Researcher: The target is a Nudix hydrolase domain-containing protein from Clostridium, possibly just one domain of it: MSNIKFCSIIIKDDFNNILISKRKGKKADEHLWYIFERKIKGRETPEKCANRAIKEDLKTIVFDLNQLCDLNVNEEETLRVFTGSLKEKITCGSNITTYKWISKDDLNDYTFANGELEKINAFFDTI

The starting design is a 64-residue minibinder: NIPKPTKPAETPENQIAYLEYFLDVFQNDLAADEAAGDAELARDDREMVELIQDEIARLRAMLQ

The two are predicted to dock like this:
Amino acid sequence: MSNIKFCSIIIKDDFNNILISKRKGKKADEHLWYIFERKIKGRETPEKCANRAIKEDLKTIVFDLNQLCDLNVNEEETLRVFTGSLKEKITCGSNITTYKWISKDDLNDYTFANGELEKINAFFDTI
Amino acid sequence: NIPKPTKPAETPENQIAYLEYFLDVFQNDLAADEAAGDAELARDDREMVELIQDEIARLRAMLQ
């Protein structure tokens, strides 16, 4: 049985562009790009975790949240990957410094943190 | 007990239906979190309820 401990959310638009972001953090990581992620806390479901992630990072509501896949972080822990859409204005939360919409063709222009490209490829491989 | 919408949230009406579903989900979870004494989850649920209520109000004003 998988043990869902994390969620990630690929925010997409109607043209399958995705939203990527930079996080506040160490100077060495300033060039790295991420999708949105949270560790599940307490007894919250993965779906609630995804809603919380987008509320905290983008101060908005995610719509059309759907499970895309589950990825193993290690032999015991699983990360659930969702897709979702935004219908409202984005405001960067306290942990996000900037965001950018990109297409599949733009992927090579960006350096992603470890593990992030696997999530993104899972999305583009299913559409 | 509001059924989950099956249509994509592409129109303001469908967005309101989607939000009303999640409002019900988070309001029920808030009550459960409070009953369980889980202050951190209760705070998160309350903040989500307020965000959803504000958005529903905005969308309803847009439709008038």

What does the site look like?

Modeller: The target offers a helix bearing Lys48, Asn51, Arg52 and Lys55, and a strand with hydrophobic Ile61 and Phe63. Its loops add Lys41, Asp64, Lys87 and Glu88. The binder meets these with a loop and two helices. All structures and binding changes here are computed, not measured.

Researcher: What does Leu41Gly do in the binder's second helix?

Modeller: Leu41 rests against target Lys41. With glycine, predicted binding is essentially unchanged. Gly41 makes no lasting contact, which suggests that the leucine contributes little. The starting sequence remains the working design.

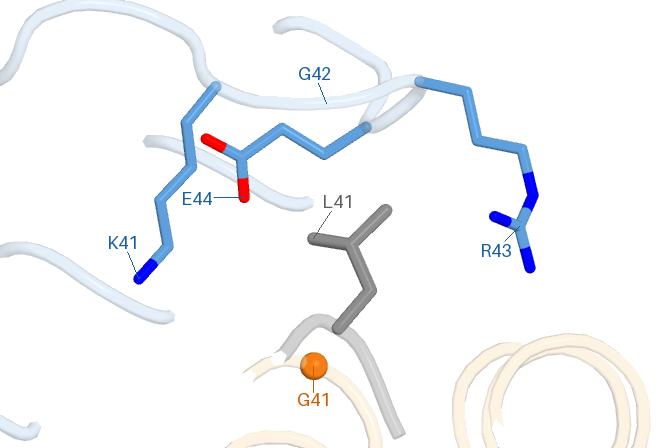
Leu41Gly near target Lys41 and Glu44, with the old side chain in gray, the new residue in orange and target residues in blue. Each close-up shows one of several predicted models, with close polar atoms joined by dashes; the text counts only contacts that most of the models share.

Researcher: And Phe22Arg, in the first helix?

Modeller: Phe22 lies against target Glu47. Predicted affinity falls, so phenylalanine stays. Arginine forms hydrogen bonds to target Asn51 and the backbone of target Val62, but these may not repay the cost of drawing a charged group out of water.

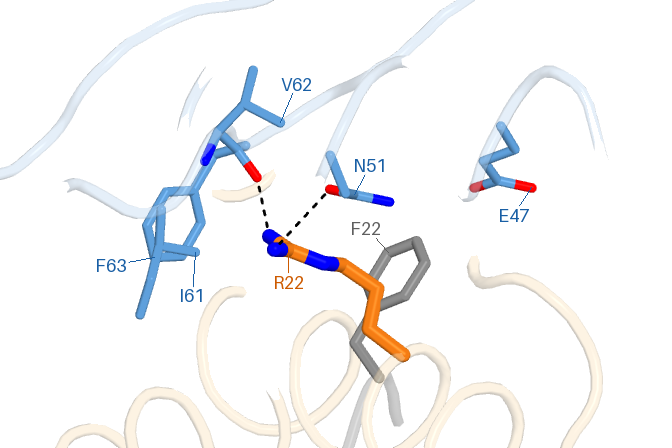
Phe22Arg beside target Glu47, Asn51 and Val62.

Researcher: How does Leu51Ser/Arg58Lys fare?

Modeller: In the second helix, Leu51 contacts target Lys55, Thr60 and Ile61, while Arg58 forms a salt bridge with target Glu88. Predicted affinity holds about level, and the pair is not kept. Ser51 hydrogen-bonds to target Lys55, and Lys58 only grazes Glu88. Binder Glu47 loses its bridge to target Lys55, but binder Asp44 is no longer close to the like-charged target Glu56, so gains and losses may cancel.

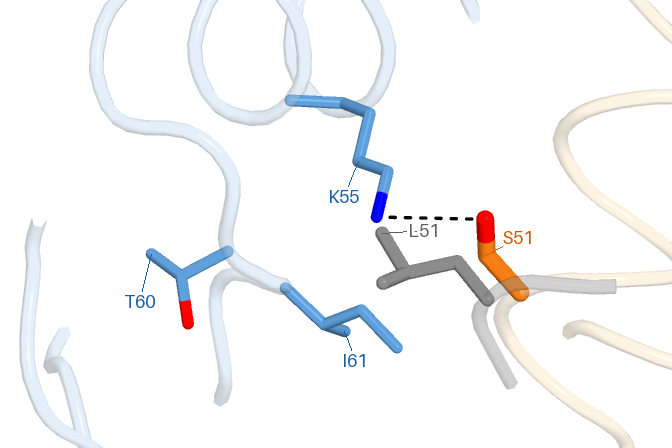
Leu51Ser with target Lys55, Thr60 and Ile61.

Researcher: What about Leu41Met/Asp44Phe, on the same helix?

Modeller: Leu41 touches target Lys41, and Asp44 pairs with that lysine while sitting near target Glu56. Predicted affinity rises, and this mutant becomes the working design. Met41 reaches target Lys41 and Glu44, and Phe44 lies against target Lys48, Arg52 and Lys55, although some packing elsewhere is lost. The long carbon stems of those basic residues probably suit an aromatic ring, and a repulsion is gone, but the changes come together, so neither can take sole credit.

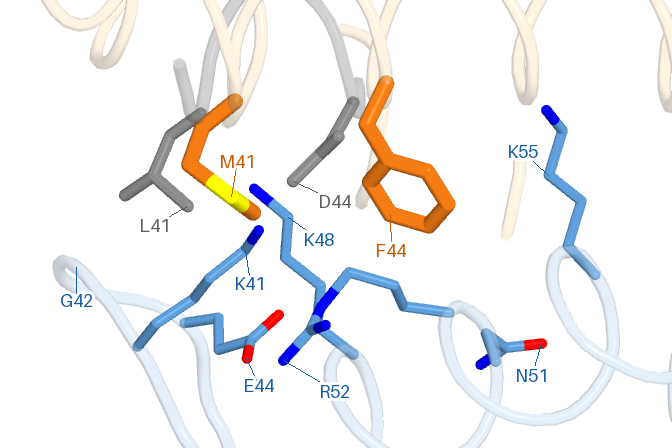
Leu41Met/Asp44Phe among target Lys41, Glu44, Lys48, Arg52 and Lys55.

Researcher: What happens with Glu40Ser?

Modeller: Glu40, in the second helix, makes a salt bridge with target Lys41. Predicted binding stays much the same, so glutamate remains. Serine hardly reaches the lysine, while binder Met41 gains contact with target Lys48. The bridge may be worth little, as is common where water competes for the charges.

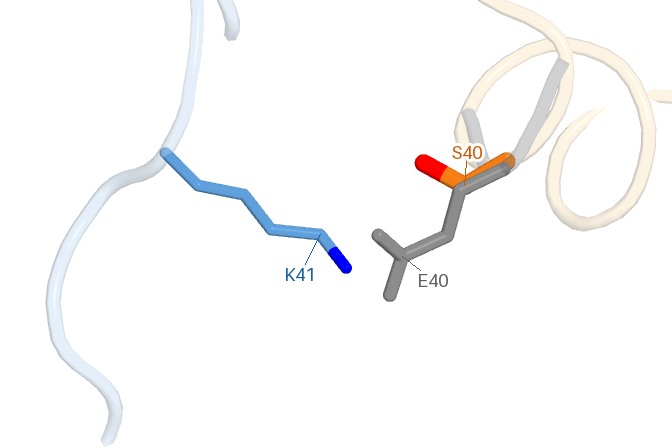
Glu40Ser next to target Lys41.

Researcher: And Lys4Asn/Leu51Asn?

Modeller: Lys4, in the binder's loop, bridges to target Glu47 and hydrogen-bonds to the backbone of target Leu65. Leu51 touches target Ile61. Predicted affinity falls sharply, and the pair is dropped. The mutant cannot be placed reliably on the target, so there are no new contacts to interpret, and either change could be responsible.

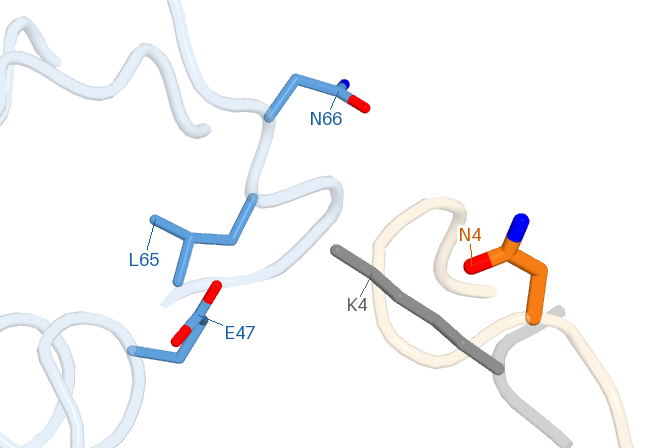
Lys4Asn with target Glu47, Leu65 and Asn66.

Researcher: What does Phe26Tyr do?

Modeller: Phe26, in the first helix, sits against target Lys48 and Asn51. Predicted affinity scarcely moves, and phenylalanine stays. Tyrosine keeps the Lys48 contact and hydrogen-bonds to Asn51. Other contacts shift both ways, including the loss of binder Lys4's bonds, which may offset any gain.

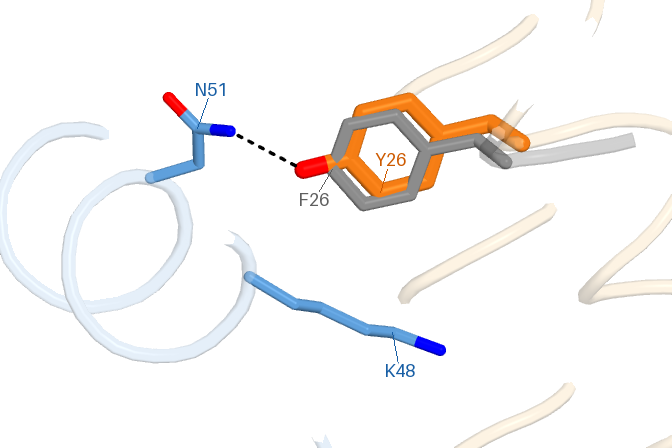
Phe26Tyr beside target Lys48 and Asn51.

Researcher: How about Gln15Met, earlier in that helix?

Modeller: Gln15 contacts target Phe63. Predicted binding is about unchanged, so the change is not carried forward. Methionine touches target Phe63 and Lys87, and binder Leu51 picks up target Thr60, but the added packing apparently counts for little.

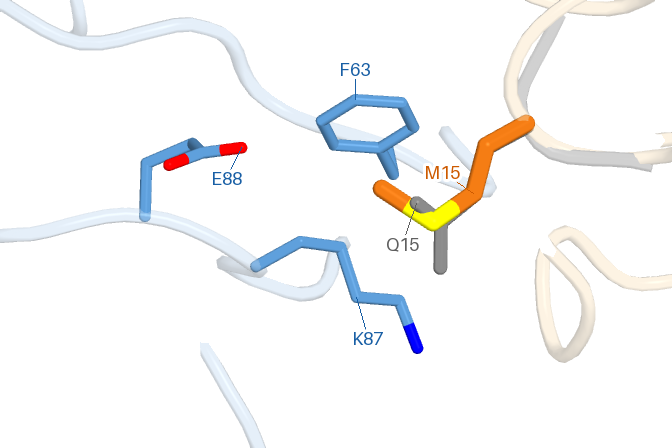
Gln15Met near target Phe63, Lys87 and Glu88.

Researcher: And Glu47Phe, in the binder's second helix?

Modeller: Binder Glu47 forms a salt bridge with target Lys55. Replacing it is predicted to destabilize the complex greatly, so glutamate stays. The ring leans on Lys55 but cannot complement its charge. That may be only part of the reason, since Leu51Ser/Arg58Lys loses the same bridge at no net cost.

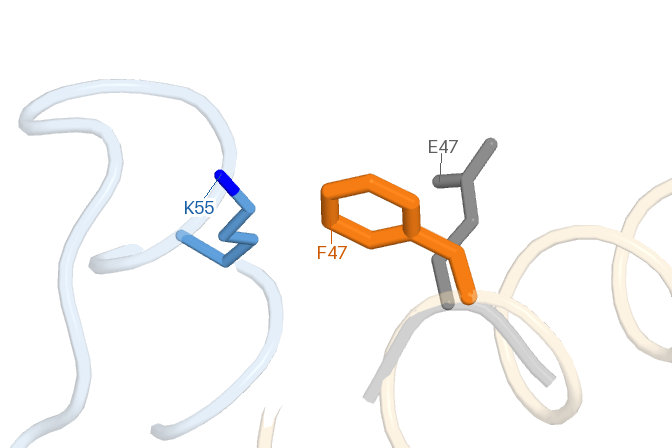
Glu47Phe next to target Lys55.

Researcher: What comes of Lys4Arg/Ala9Ile?

Modeller: Both are in the binder's loop. Lys4 bonds to target Glu47 and Leu65. Ala9 nestles against target Phe63, and its backbone hydrogen-bonds to target Asp64 and Lys87. Predicted affinity decreases steeply, and neither change is kept. Arg4 retains the salt bridge but not the Leu65 bond, while Ile9 touches alanine's partners without the backbone bonds. A branched side chain may push the loop out of register, though the pair leaves the cause open.

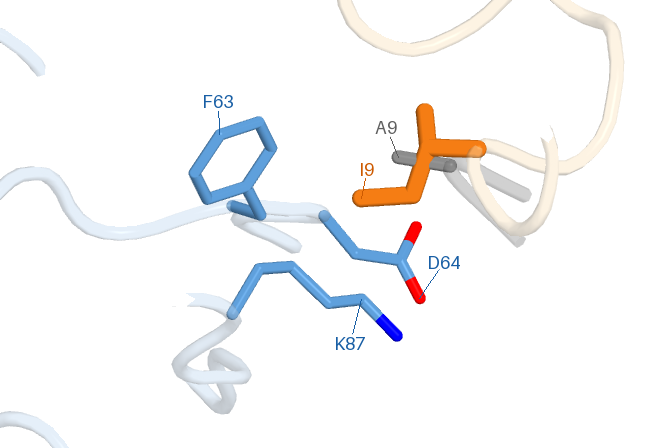
Ala9Ile with target Phe63, Asp64 and Lys87.

Researcher: What about Glu55Ser?

Modeller: Glu55, in the second helix, touches target Ile61 and Glu88, placing two negative charges close together. Predicted binding is improved, and Ser55 joins the working design. Serine hydrogen-bonds to Glu88, and binder Gln15 and Ile52 gain contacts with target Lys87 and Ile61 respectively, though binder Lys4 and Met41 give up some contact. Relief of charge repulsion is the likely reason.

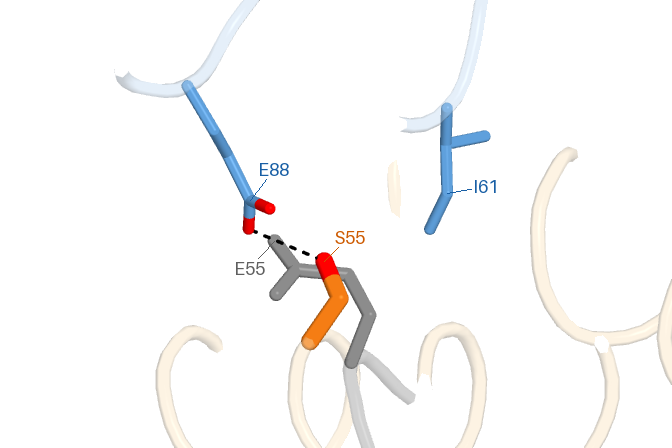
Glu55Ser beside target Ile61 and Glu88.

Researcher: How does Tyr18Leu fare?

Modeller: Tyr18, in the first helix, lies on target Phe63 and Asp64 and hydrogen-bonds to the backbone of target Val62. There is no appreciable shift in predicted affinity, and tyrosine stays. Leucine keeps only the Phe63 contact, suggesting that this hydrophobic packing is enough here.

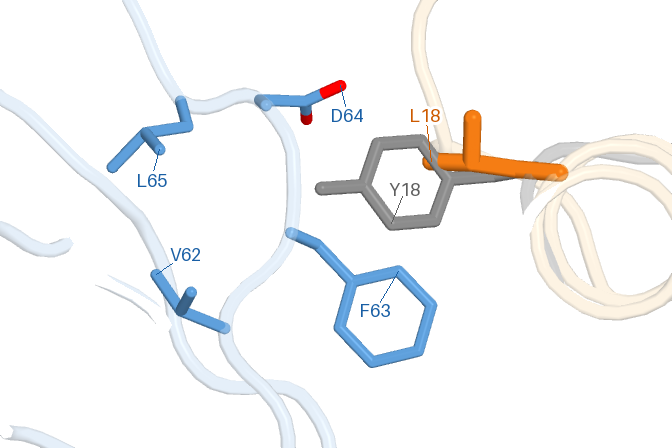
Tyr18Leu with target Val62, Phe63, Asp64 and Leu65.

Researcher: And Gln15Met on the present working design?

Modeller: Gln15 now touches both target Phe63 and Lys87. Predicted binding is again much the same, so glutamine remains. Methionine has the same partners, and either long side chain seems to serve.

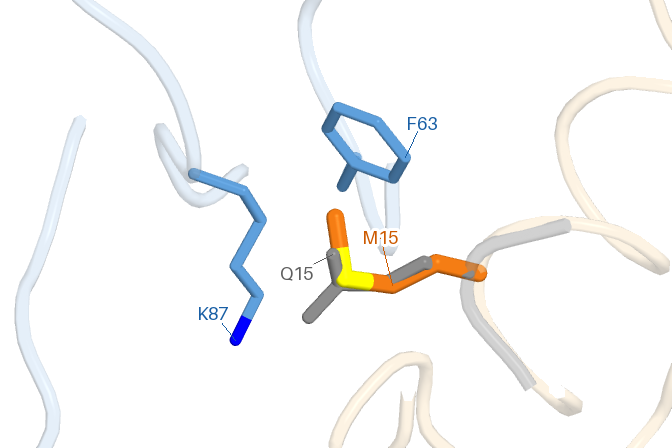
Gln15Met beside target Phe63 and Lys87.

Researcher: What does Phe22Leu do?

Modeller: Phe22 rests against target Glu47 from the first helix. Predicted affinity increases greatly, and Leu22 enters the working design. Leucine only brushes target Asn51, Ile61 and Val62, so its own contacts do not explain the gain. Binder Lys4 gains hydrogen bonds to target Asn66 and the Leu65 backbone, although binder Glu10 approaches the like-charged target Asp14. Perhaps a smaller, uncharged residue lets the binder settle in a way that phenylalanine and arginine do not.

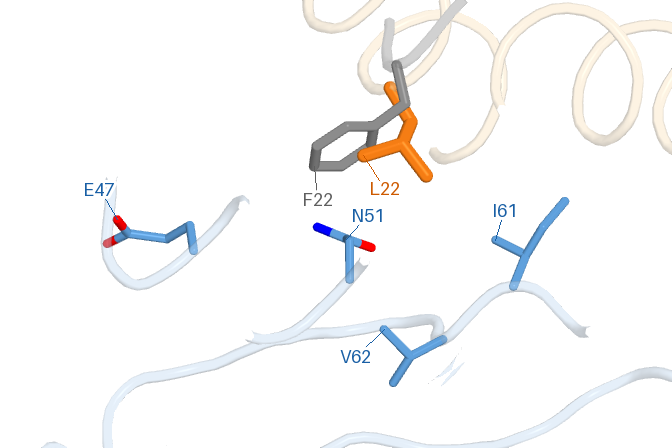
Phe22Leu among target Glu47, Asn51, Ile61 and Val62.

Researcher: And Phe44Gln?

Modeller: Phe44 lies across target Lys48, Arg52 and Lys55. Predicted binding is reduced, so the ring stays. Glutamine touches Arg52 and hydrogen-bonds to target Lys55 and Glu56, while binder Lys4 loses its hydrogen bonds. Since glutamine is also uncharged, the ring's broad packing seems to offer something beyond removing aspartate's charge.

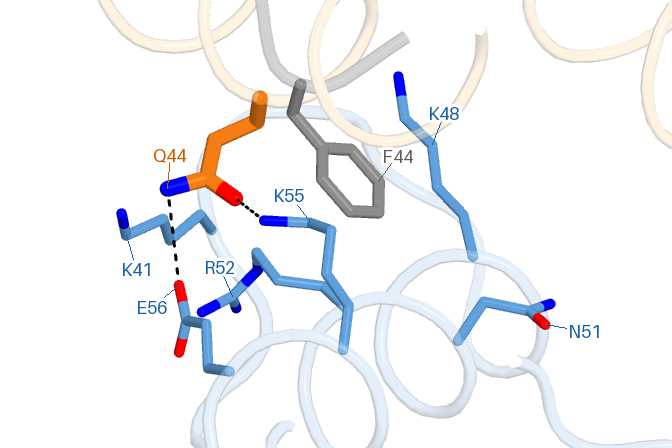
Phe44Gln with target Lys48, Arg52, Lys55 and Glu56.

Researcher: What happens with Pro8Ala?

Modeller: Pro8, in the binder's loop, makes only glancing contact with target Asp64. Predicted affinity is about level, and proline remains. Alanine's contact is just as faint, so the loop apparently does not depend on proline's rigidity here.

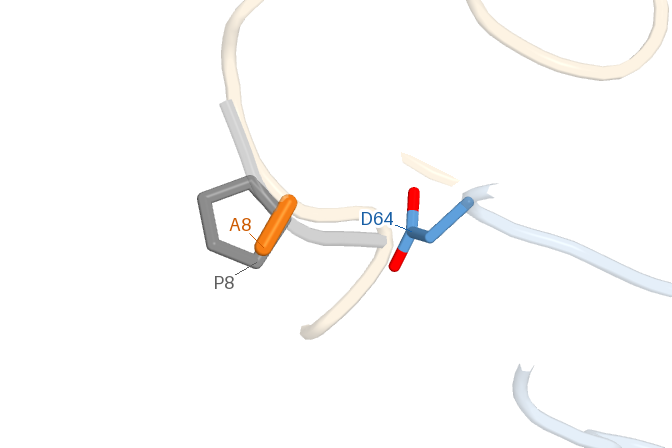
Pro8Ala near target Asp64.

Researcher: How about Ala9Lys/Glu40Ile?

Modeller: Ala9 holds the loop against target Phe63, Asp64 and Lys87, and Glu40 pairs with target Lys41. This mutant is predicted to destabilize the complex severely and is set aside. Lys9 has no stable contact, Ile40 scarcely meets Lys41, binder Lys4 loses its hydrogen bonds, and binder Tyr18 no longer packs against Asp64. The tolerance of Glu40Ser points toward position 9, where a long side chain may dislodge the loop, but that change is not isolated.

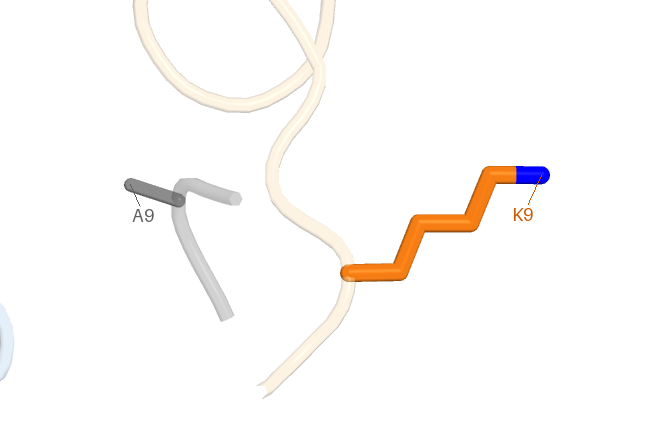
Ala9Lys, with the old binder laid onto the new pose and no target residue close enough to be drawn.

Researcher: And Ser55Val?

Modeller: Ser55 hydrogen-bonds to target Glu88. Predicted binding is effectively unchanged, so serine stays. Valine simply rests against Glu88, which suggests that the advantage over glutamate comes from losing the negative charge more than from serine's hydrogen bond.

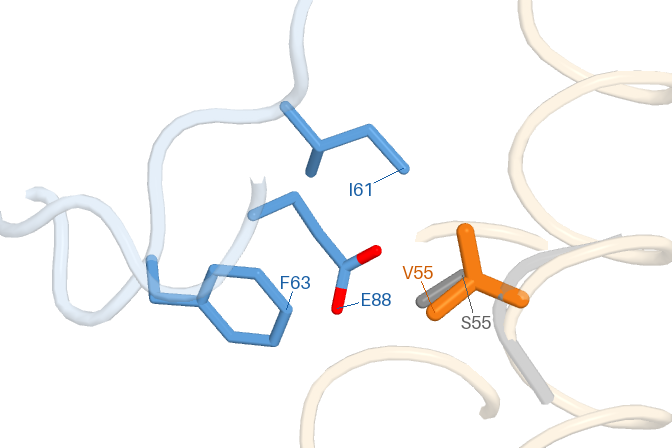
Ser55Val with target Ile61, Phe63 and Glu88.

Researcher: Which design comes out best overall?

Modeller: The one carrying Phe22Leu/Leu41Met/Asp44Phe/Glu55Ser, whose predicted affinity is far above that of the start: NIPKPTKPAETPENQIAYLEYLLDVFQNDLAADEAAGDAEMARFDREMVELIQDSIARLRAMLQ

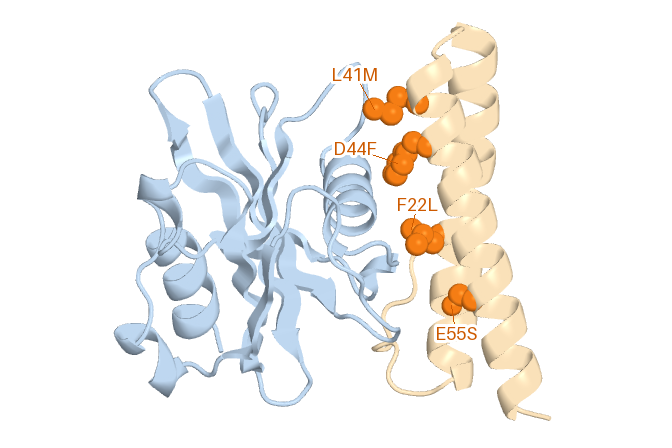
The whole final complex, with the target pale blue, the binder pale orange and the side chains that differ from the start as orange spheres.

Researcher: So what does this target want from a binder?

Modeller: Along the target's basic helix, the predictions favor nonpolar packing flanked by acids. Binder Phe44 covers the stems of target Lys48, Arg52 and Lys55, with binder Phe26 and Met41 alongside. Binder Glu47 pairs with target Lys55, and binder Asp29, Asp33 and Asp45 pair with target Lys48, though no mutant probes those aspartates.

Over target Ile61 and Phe63, the modelled interface uses binder Tyr18, Leu19, Leu51 and Ile52. The predictions favor leucine at binder position 22, a small neutral residue at 55, and a loop that keeps Lys4 and Ala9 with their hydrogen bonds. Binder positions 8, 15, 18, 26, 40 and 41 each tolerate a replacement.

They disfavor arginine at 22, a polar residue at 44, phenylalanine at 47, an acid at 55 facing target Glu88 and, less certainly, bulk at 9. An extra hydrogen bond or contact is not by itself enough to raise predicted affinity.